# Side-chain changes in a nanobody directed at an MmcQ/YjbR family protein

The target is an MmcQ/YjbR family DNA-binding protein from Maricaulaceae, and the site is a largely helical surface bordered by loops. All structures and binding outcomes described here are computed, and none comes from an experiment.

Target sequence: MSVLNGWPELRAFALALDLPKVEDSVSWGNPGLKAHGKLWTWWAPQEYADAPVFKVAAEEREFLLEAAPDAFFITDHHRPYGLILMRPEAFDPDWARSNLFRVWRQQAPRRFLKDWDEQNADRLKEFGYDNTP

Starting nanobody: EVQLVESGGGTVQPGGSLRLSCEVSGTILFIYAMGWDRQAPGKQRELVATINFLGNTKYADSVKGRFAISRDKDKNTVYLEMNNLKPEDTAVYYCDVEYWDSVSGRYRRSWGQGTQVTVSS

Folding the sequences together gives this model.
Amino acid sequence: MSVLNGWPELRAFALALDLPKVEDSVSWGNPGLKAHGKLWTWWAPQEYADAPVFKVAAEEREFLLEAAPDAFFITDHHRPYGLILMRPEAFDPDWARSNLFRVWRQQAPRRFLKDWDEQNADRLKEFGYDNTP
Amino acid sequence: EVQLVESGGGTVQPGGSLRLSCEVSGTILFIYAMGWDRQAPGKQRELVATINFLGNTKYADSVKGRFAISRDKDKNTVYLEMNNLKPEDTAVYYCDVEYWDSVSGRYRRSWGQGTQVTVSS
Repeated sequence: MSVLNGWPELRAFALALDLPKVEDSVSWGNPGLKAHGKLWTWWAPQEYADAPVFKVAAEEREFLLEAAPDAFFITDHHRPYGLILMRPEAFDPDWARSNLFRVWRQQAPRRFLKDWDEQNADRLKEFGYDNTP
Repeated sequence: EVQLVESGGGTVQPGGSLRLSCEVSGTILFIYAMGWDRQAPGKQRELVATINFLGNTKYADSVKGRFAISRDKDKNTVYLEMNNLKPEDTAVYYCDVEYWDSVSGRYRRSWGQGTQVTVSS
């Protein structure tokens, strides 16, 4: 468990993953990062939550909110969009690393991933992706 | 595909102890929870214990104070220490895992083949 002290620390964490096609973004007044031209992770402003925002699948969100409410929450603003927020004082870097890698891959063009996977087999194995035919 | 390999089952007398282990491997991006279910002959499968990725545990009322669940994150292994065993604990014990499967890209739950625990004099 760690503490995030705002957007600069989330940004530094995400950039330390050293993934290509990542760039700074400001969308709807929120500082964030895009991966492959799509919003990846960002900091929700104080009027909503003052917390990091991540993309998630519906079953995963259901589990996290039920099993780990001390670390994860949702607002009415974010609920319709397949999102979850993490409490900054209870930041879980292992989950965040896995989430950011998964979403980065999901947003990537298929041809890009094919080429990247060929050059980065060791990283794929680190994240539990079996790239062996 | 994930593999769950249970071990540590066996036969003990009432009041005895056993330690179950389950090692999980495969195409796993993240493990959300690991645990143990059990099923006695002619009965429904029931939850025994779970531990989530934050270390929070839950136990069935029938085993509280006697069983202890723990995990080794580095080895993706969950343990169940069973103490003061009673005849009603006799069952097949199944390891279970809730995880993100990196190949299918889905949240999944899987169970092992089970290991027999028998408590009899």

On the target, one helical stretch presents Glu59, Glu60, Phe63, Leu64 and Ala67, and another presents Asp94, Trp95, Ser98 and Arg102. The site also includes Met1, Ala68, Phe72, Asp92 and the segment from Phe127 to Tyr129. Numbering is sequential along each chain and follows no antibody scheme. Each variant is compared with the parent sequence, the best design at that point.

## Y32Q

Tyr32 in the binder's CDR1 hydrogen-bonds to target Glu60 and rests against Glu60, Phe63 and Leu64. Changing it to glutamine is predicted to be very damaging. The variant cannot be placed reliably on the target, so its contacts are unknown. Glutamine can still donate a hydrogen bond, which suggests that the reach and broad packing surface of the ring matter.

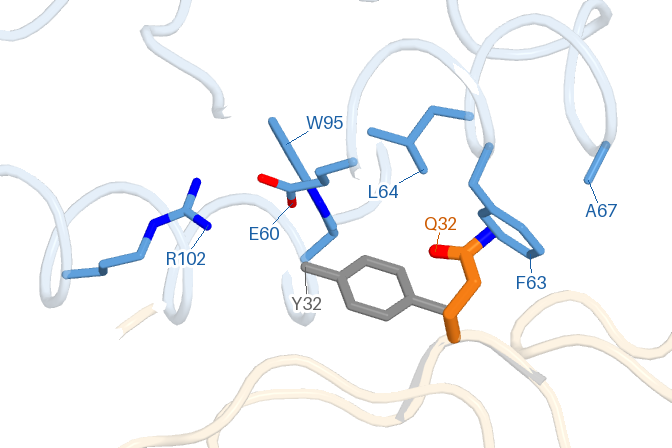
Y32Q overlaid on the parent's pose, with the old side chain in gray, the new one in orange and target residues, including Glu60, Phe63 and Leu64, in blue. Here and below, any dashes link polar atoms that lie close in one sampled model; some don't hold up in repeat predictions, and the text doesn't count them.

## L54D

Leu54 in CDR2 lies against target Met1 and Ala68. With aspartate in its place, predicted binding is reduced, and no dependable binding geometry emerges. A carboxylate is probably a poor partner for these nonpolar residues, and the nearby target Asp92 may repel it.

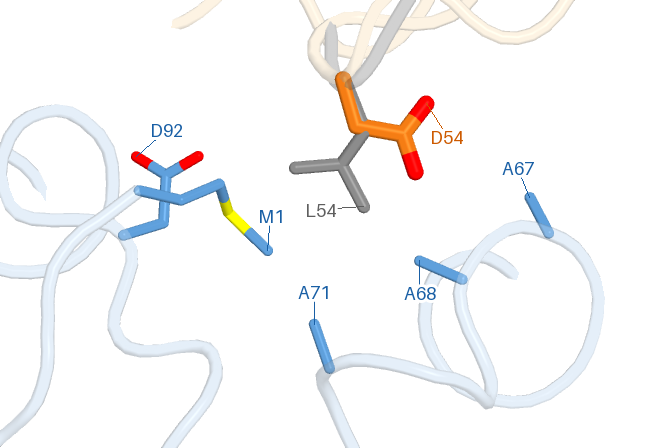
L54D superimposed on the parent's pose, beside target Met1, Ala68 and Asp92.

## G26T

This variant puts threonine in place of CDR1 Gly26, which only grazes target Gly128. It is a poorer predicted binder, with an uncertain position on the target. So faint a contact does not explain the loss. Glycine may allow a loop conformation that a β-branched residue disfavors.

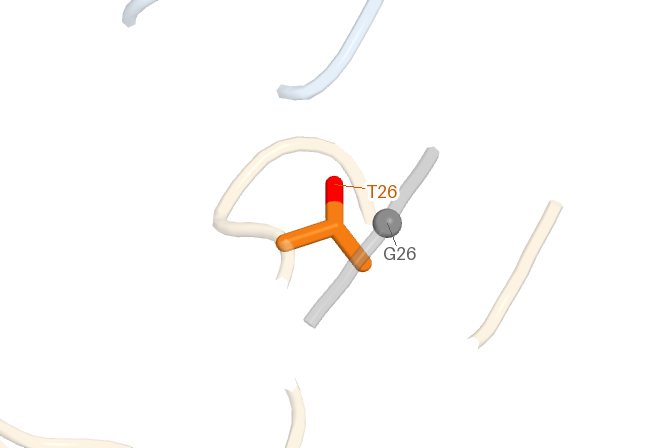
G26T overlaid on the parent's pose, with no target residue near enough to be drawn.

## L54I

Binder Leu54, the neighbor of target Met1 and Ala68, is here exchanged for its isomer isoleucine. The change is predicted to be advantageous, and the variant becomes the parent sequence. Ile54 touches the same residues, so the contacts alone do not account for the gain. Together with L54D, the result suggests that the position prefers a nonpolar side chain, and that branching nearer the backbone may improve the fit.

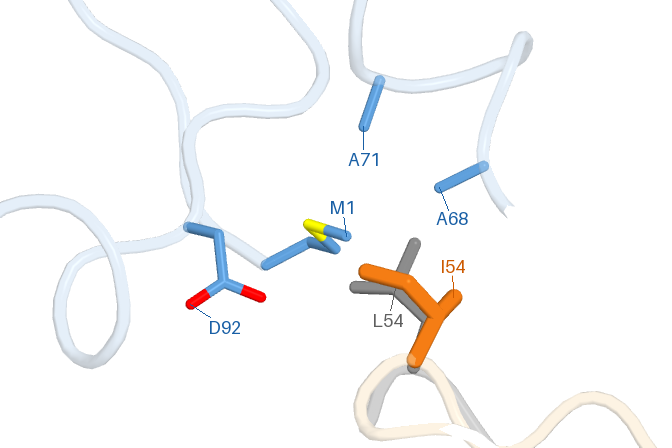
L54I with target Met1, Ala68, Ala71 and Asp92.

## F30Y

Phe30 in CDR1 sits against the target helix at Asp94, Trp95 and Ser98. Tyrosine adds only a hydroxyl to this ring, yet predicted binding is sharply reduced. The modelled complex is too uncertain to assign new contacts. One possibility is that the ring tip has no room for an oxygen, or that the hydroxyl would be buried without a partner.

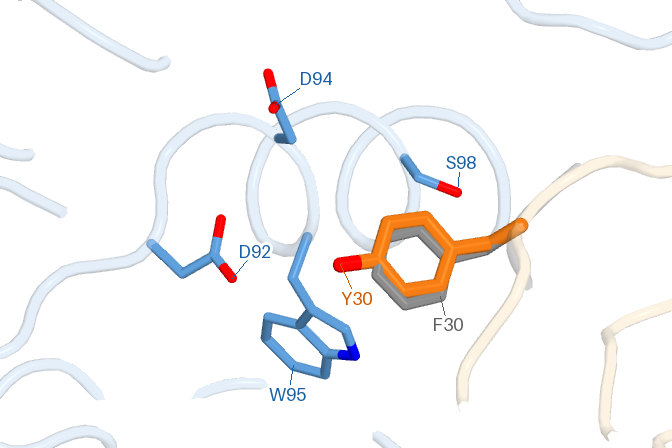
F30Y with target Asp92, Asp94, Trp95 and Ser98.

## S102D

In CDR3, Ser102 hydrogen-bonds to the backbone of target Gly128 and touches Tyr129. Aspartate here is expected to hurt considerably, and the variant has no well-defined placement. If the serine hydroxyl donates its hydrogen to a backbone carbonyl, a charged aspartate could not take over the role and would bring electron-rich oxygens face to face.

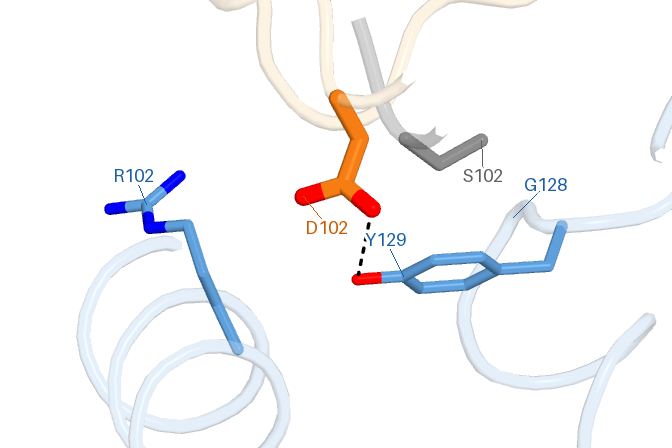
The binder's S102D change with target Arg102, Gly128 and Tyr129.

## L29D

Leu29 in CDR1 nestles among target Ser98, Arg102, Phe127 and Tyr129. Replacing it with aspartate gives a much poorer predicted binder. Asp29 does form hydrogen bonds to Ser98 and Tyr129 and a salt bridge to Arg102, and it still lies against Tyr129, but the contact with Phe127 disappears. The new polar bonds probably fail to repay the cost of stripping water from a charge and giving up hydrophobic packing.

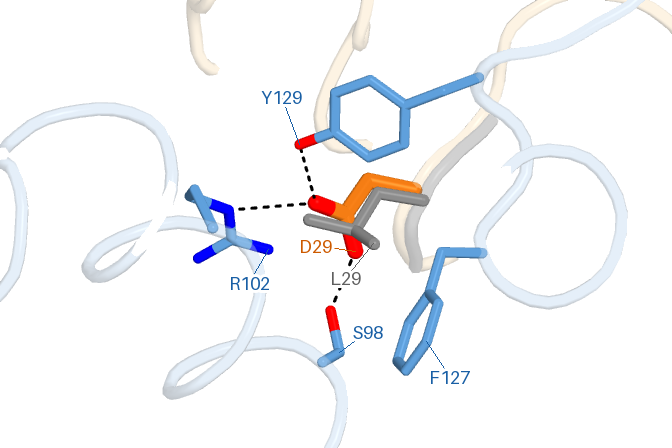
L29D among target Ser98, Arg102, Phe127 and Tyr129.

## F30L

Leucine offers an aliphatic alternative to binder Phe30, whose ring meets target Asp94, Trp95 and Ser98. The change is predicted to be strongly damaging and yields no trustworthy arrangement of the complex. Hydrophobicity alone seems insufficient. Since tyrosine also fares badly, the position appears to need the size, flatness and unsubstituted tip of phenylalanine.

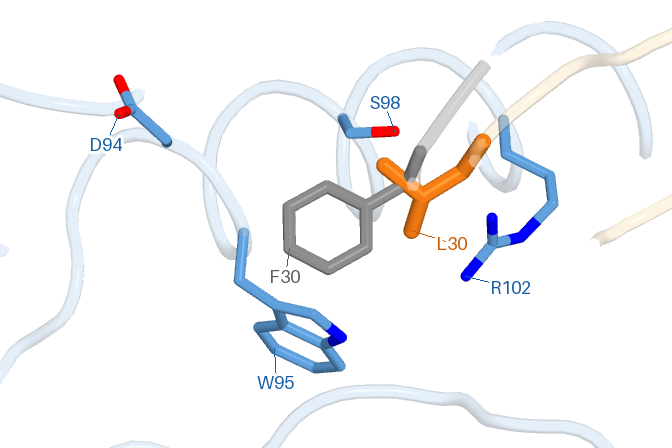
F30L with target Asp94, Trp95, Ser98 and Arg102.

## E98V

Glu98, at the start of CDR3, rests against target Phe63. When it is changed to valine, predicted binding is improved, and the parent sequence now carries L54I/E98V. Val98 makes no persistent contact with the target in this variant, so a new interaction does not explain the result. The benefit may come from removing a negative charge beside an aromatic ring, on a target helix that already bears Glu59 and Glu60.

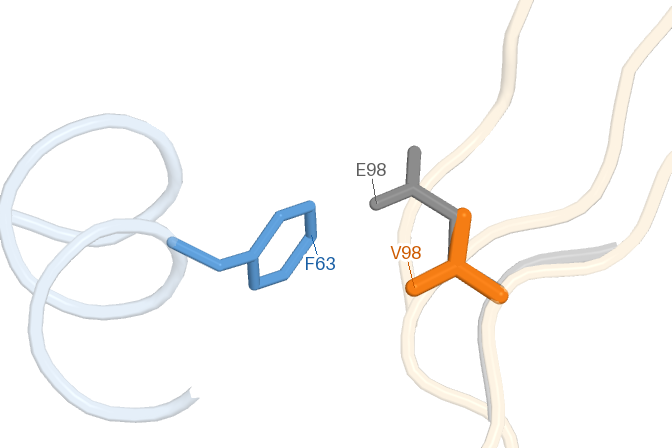
E98V beside target Phe63.

## F30L in the L54I/E98V background

Leucine again replaces binder Phe30 against target Asp94, Trp95 and Ser98, now with valine at binder position 98. Predicted binding is greatly reduced, and the binding mode is once more unresolved. The preference for phenylalanine therefore holds with either glutamate or valine at that CDR3 position.

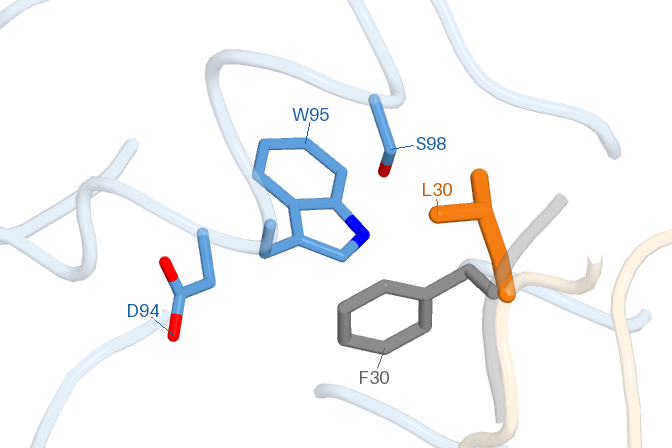
F30L laid over the parent's pose, with target Asp94, Trp95 and Ser98.

## A33V

The methyl group of Ala33 in CDR1 touches target Phe63. Enlarging this residue to valine is expected to hurt. Val33 still meets Phe63 and gains no other partner, so the contacts offer no clear cause. Alanine may already fill the available space, leaving the extra methyl groups to crowd the ring or neighboring binder residues.

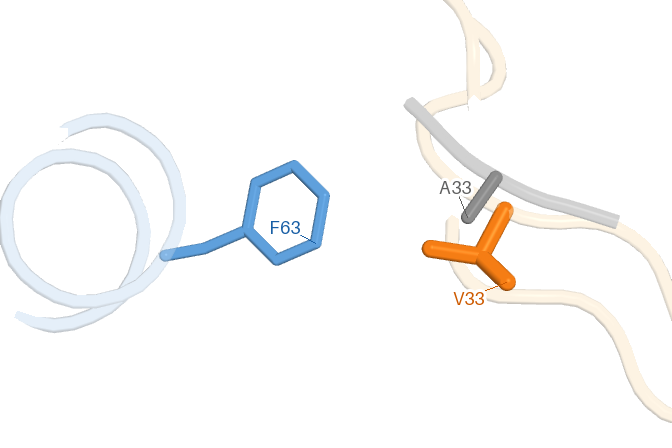
A33V beside target Phe63.

## I28P

Ile28 in CDR1 makes only glancing contact with target Phe127 and Gly128. The proline variant is a far poorer predicted binder and settles into no reliable orientation. The loss of such light contact is unlikely to be the whole cause. Proline restricts the backbone and removes an amide hydrogen, which could displace the adjacent binder residues Leu29 and Phe30.

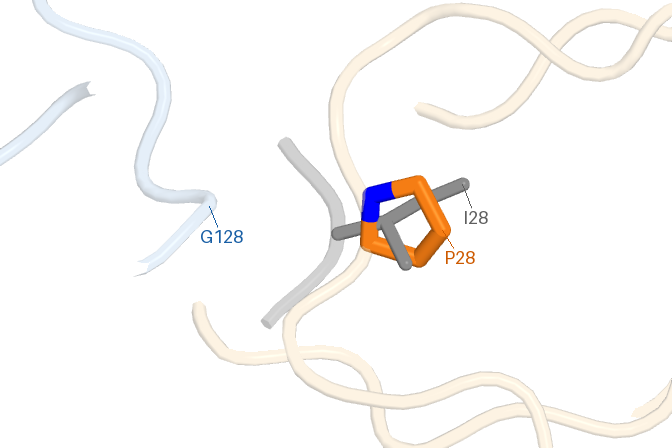
I28P near target Gly128.

## G26Y

Binder Gly26, at the edge of the interface near target Gly128, is changed here to tyrosine. This is predicted to be severely damaging, and no contacts can be assigned with confidence. Both threonine and tyrosine are thus disfavored, consistent with a loop that needs glycine's backbone freedom or has little room for a side chain.

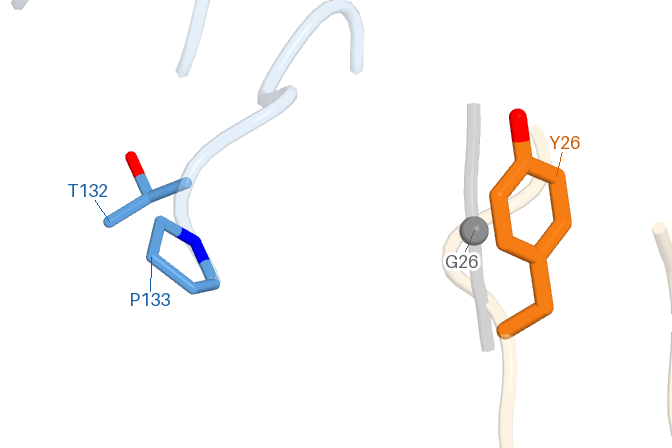
G26Y with target Thr132 and Pro133.

## Y107T

Tyr107 in CDR3 lies across target Glu59, Glu60 and Phe63. Substituting threonine is expected to hurt substantially. Thr107 merely brushes Glu59, probably because it is too short to cover the helix.

Contacts also shift elsewhere. Binder Ala33 and Phe53 lose target Phe63, and binder Leu29 loses target Phe127. Binder Phe53, Ile54 and Val98 pick up target Ala68, Met1 and Phe63, respectively, but apparently do not compensate.

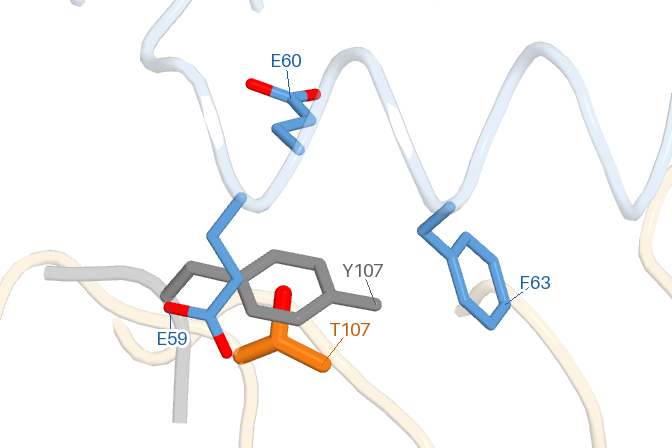
Y107T with target Glu59, Glu60 and Phe63.

## Y107F

Phenylalanine at the same binder position removes the hydroxyl from Tyr107, which spans target Glu59, Glu60 and Phe63. The variant is a better predicted binder, and the change joins the parent sequence. Phe107 keeps the same partners. Elsewhere, binder Phe53 trades target Phe63 for Trp95, and binder Val98 reaches Phe63. Binder Ile54 regains target Met1, a contact that comes and goes between models.

Read alongside Y107T, this suggests that the ring supplies the useful packing. The hydroxyl, which makes no hydrogen bond to the target in the parent, may only add a cost of burial.

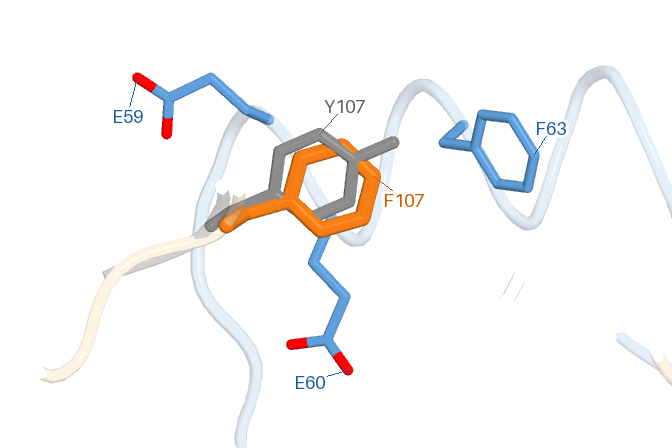
Y107F with target Glu59, Glu60 and Phe63.

## L54I/E98V/Y107F

The best design overall carries L54I/E98V/Y107F. It is a much better predicted binder than the starting nanobody, and its interface is modelled with confidence.

Final sequence: EVQLVESGGGTVQPGGSLRLSCEVSGTILFIYAMGWDRQAPGKQRELVATINFIGNTKYADSVKGRFAISRDKDKNTVYLEMNNLKPEDTAVYYCDVVYWDSVSGRFRRSWGQGTQVTVSS

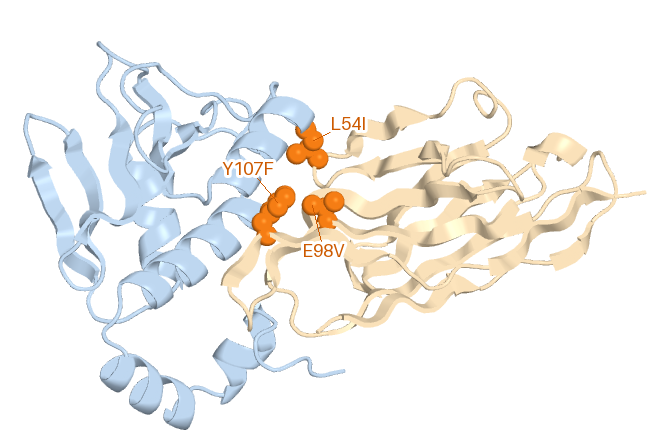
The whole final complex, with the target in pale blue, the binder in pale orange and the side chains of L54I/E98V/Y107F as orange spheres.

The predictions favor a binder that covers this target's helices with closely fitted aromatic and aliphatic side chains. In CDR1, that means leucine at position 29 against target Arg102 and Phe127, phenylalanine at 30 against Trp95, and tyrosine at 32, hydrogen-bonded to Glu60. Around target Phe63, the preferred binder residues are a small alanine at 33, an uncharged valine at 98 and a ring at 107, with phenylalanine ahead of tyrosine. Binder position 54 favors nonpolar isoleucine, and position 102 favors serine, which can bond to the target backbone. Binder Asn52, Phe53 and Trp100 also contribute contacts, but their preferences remain untested.

The predictions disfavor aspartate at binder positions 29, 54 and 102, even where it forms a salt bridge. They also argue against removing the rings at 30, 32 and 107, adding a hydroxyl at 30, adding bulk at 26 or 33, and placing proline at 28. Although the site carries several charged residues, the changes expected to help all keep or increase the nonpolar character of the binder's surface.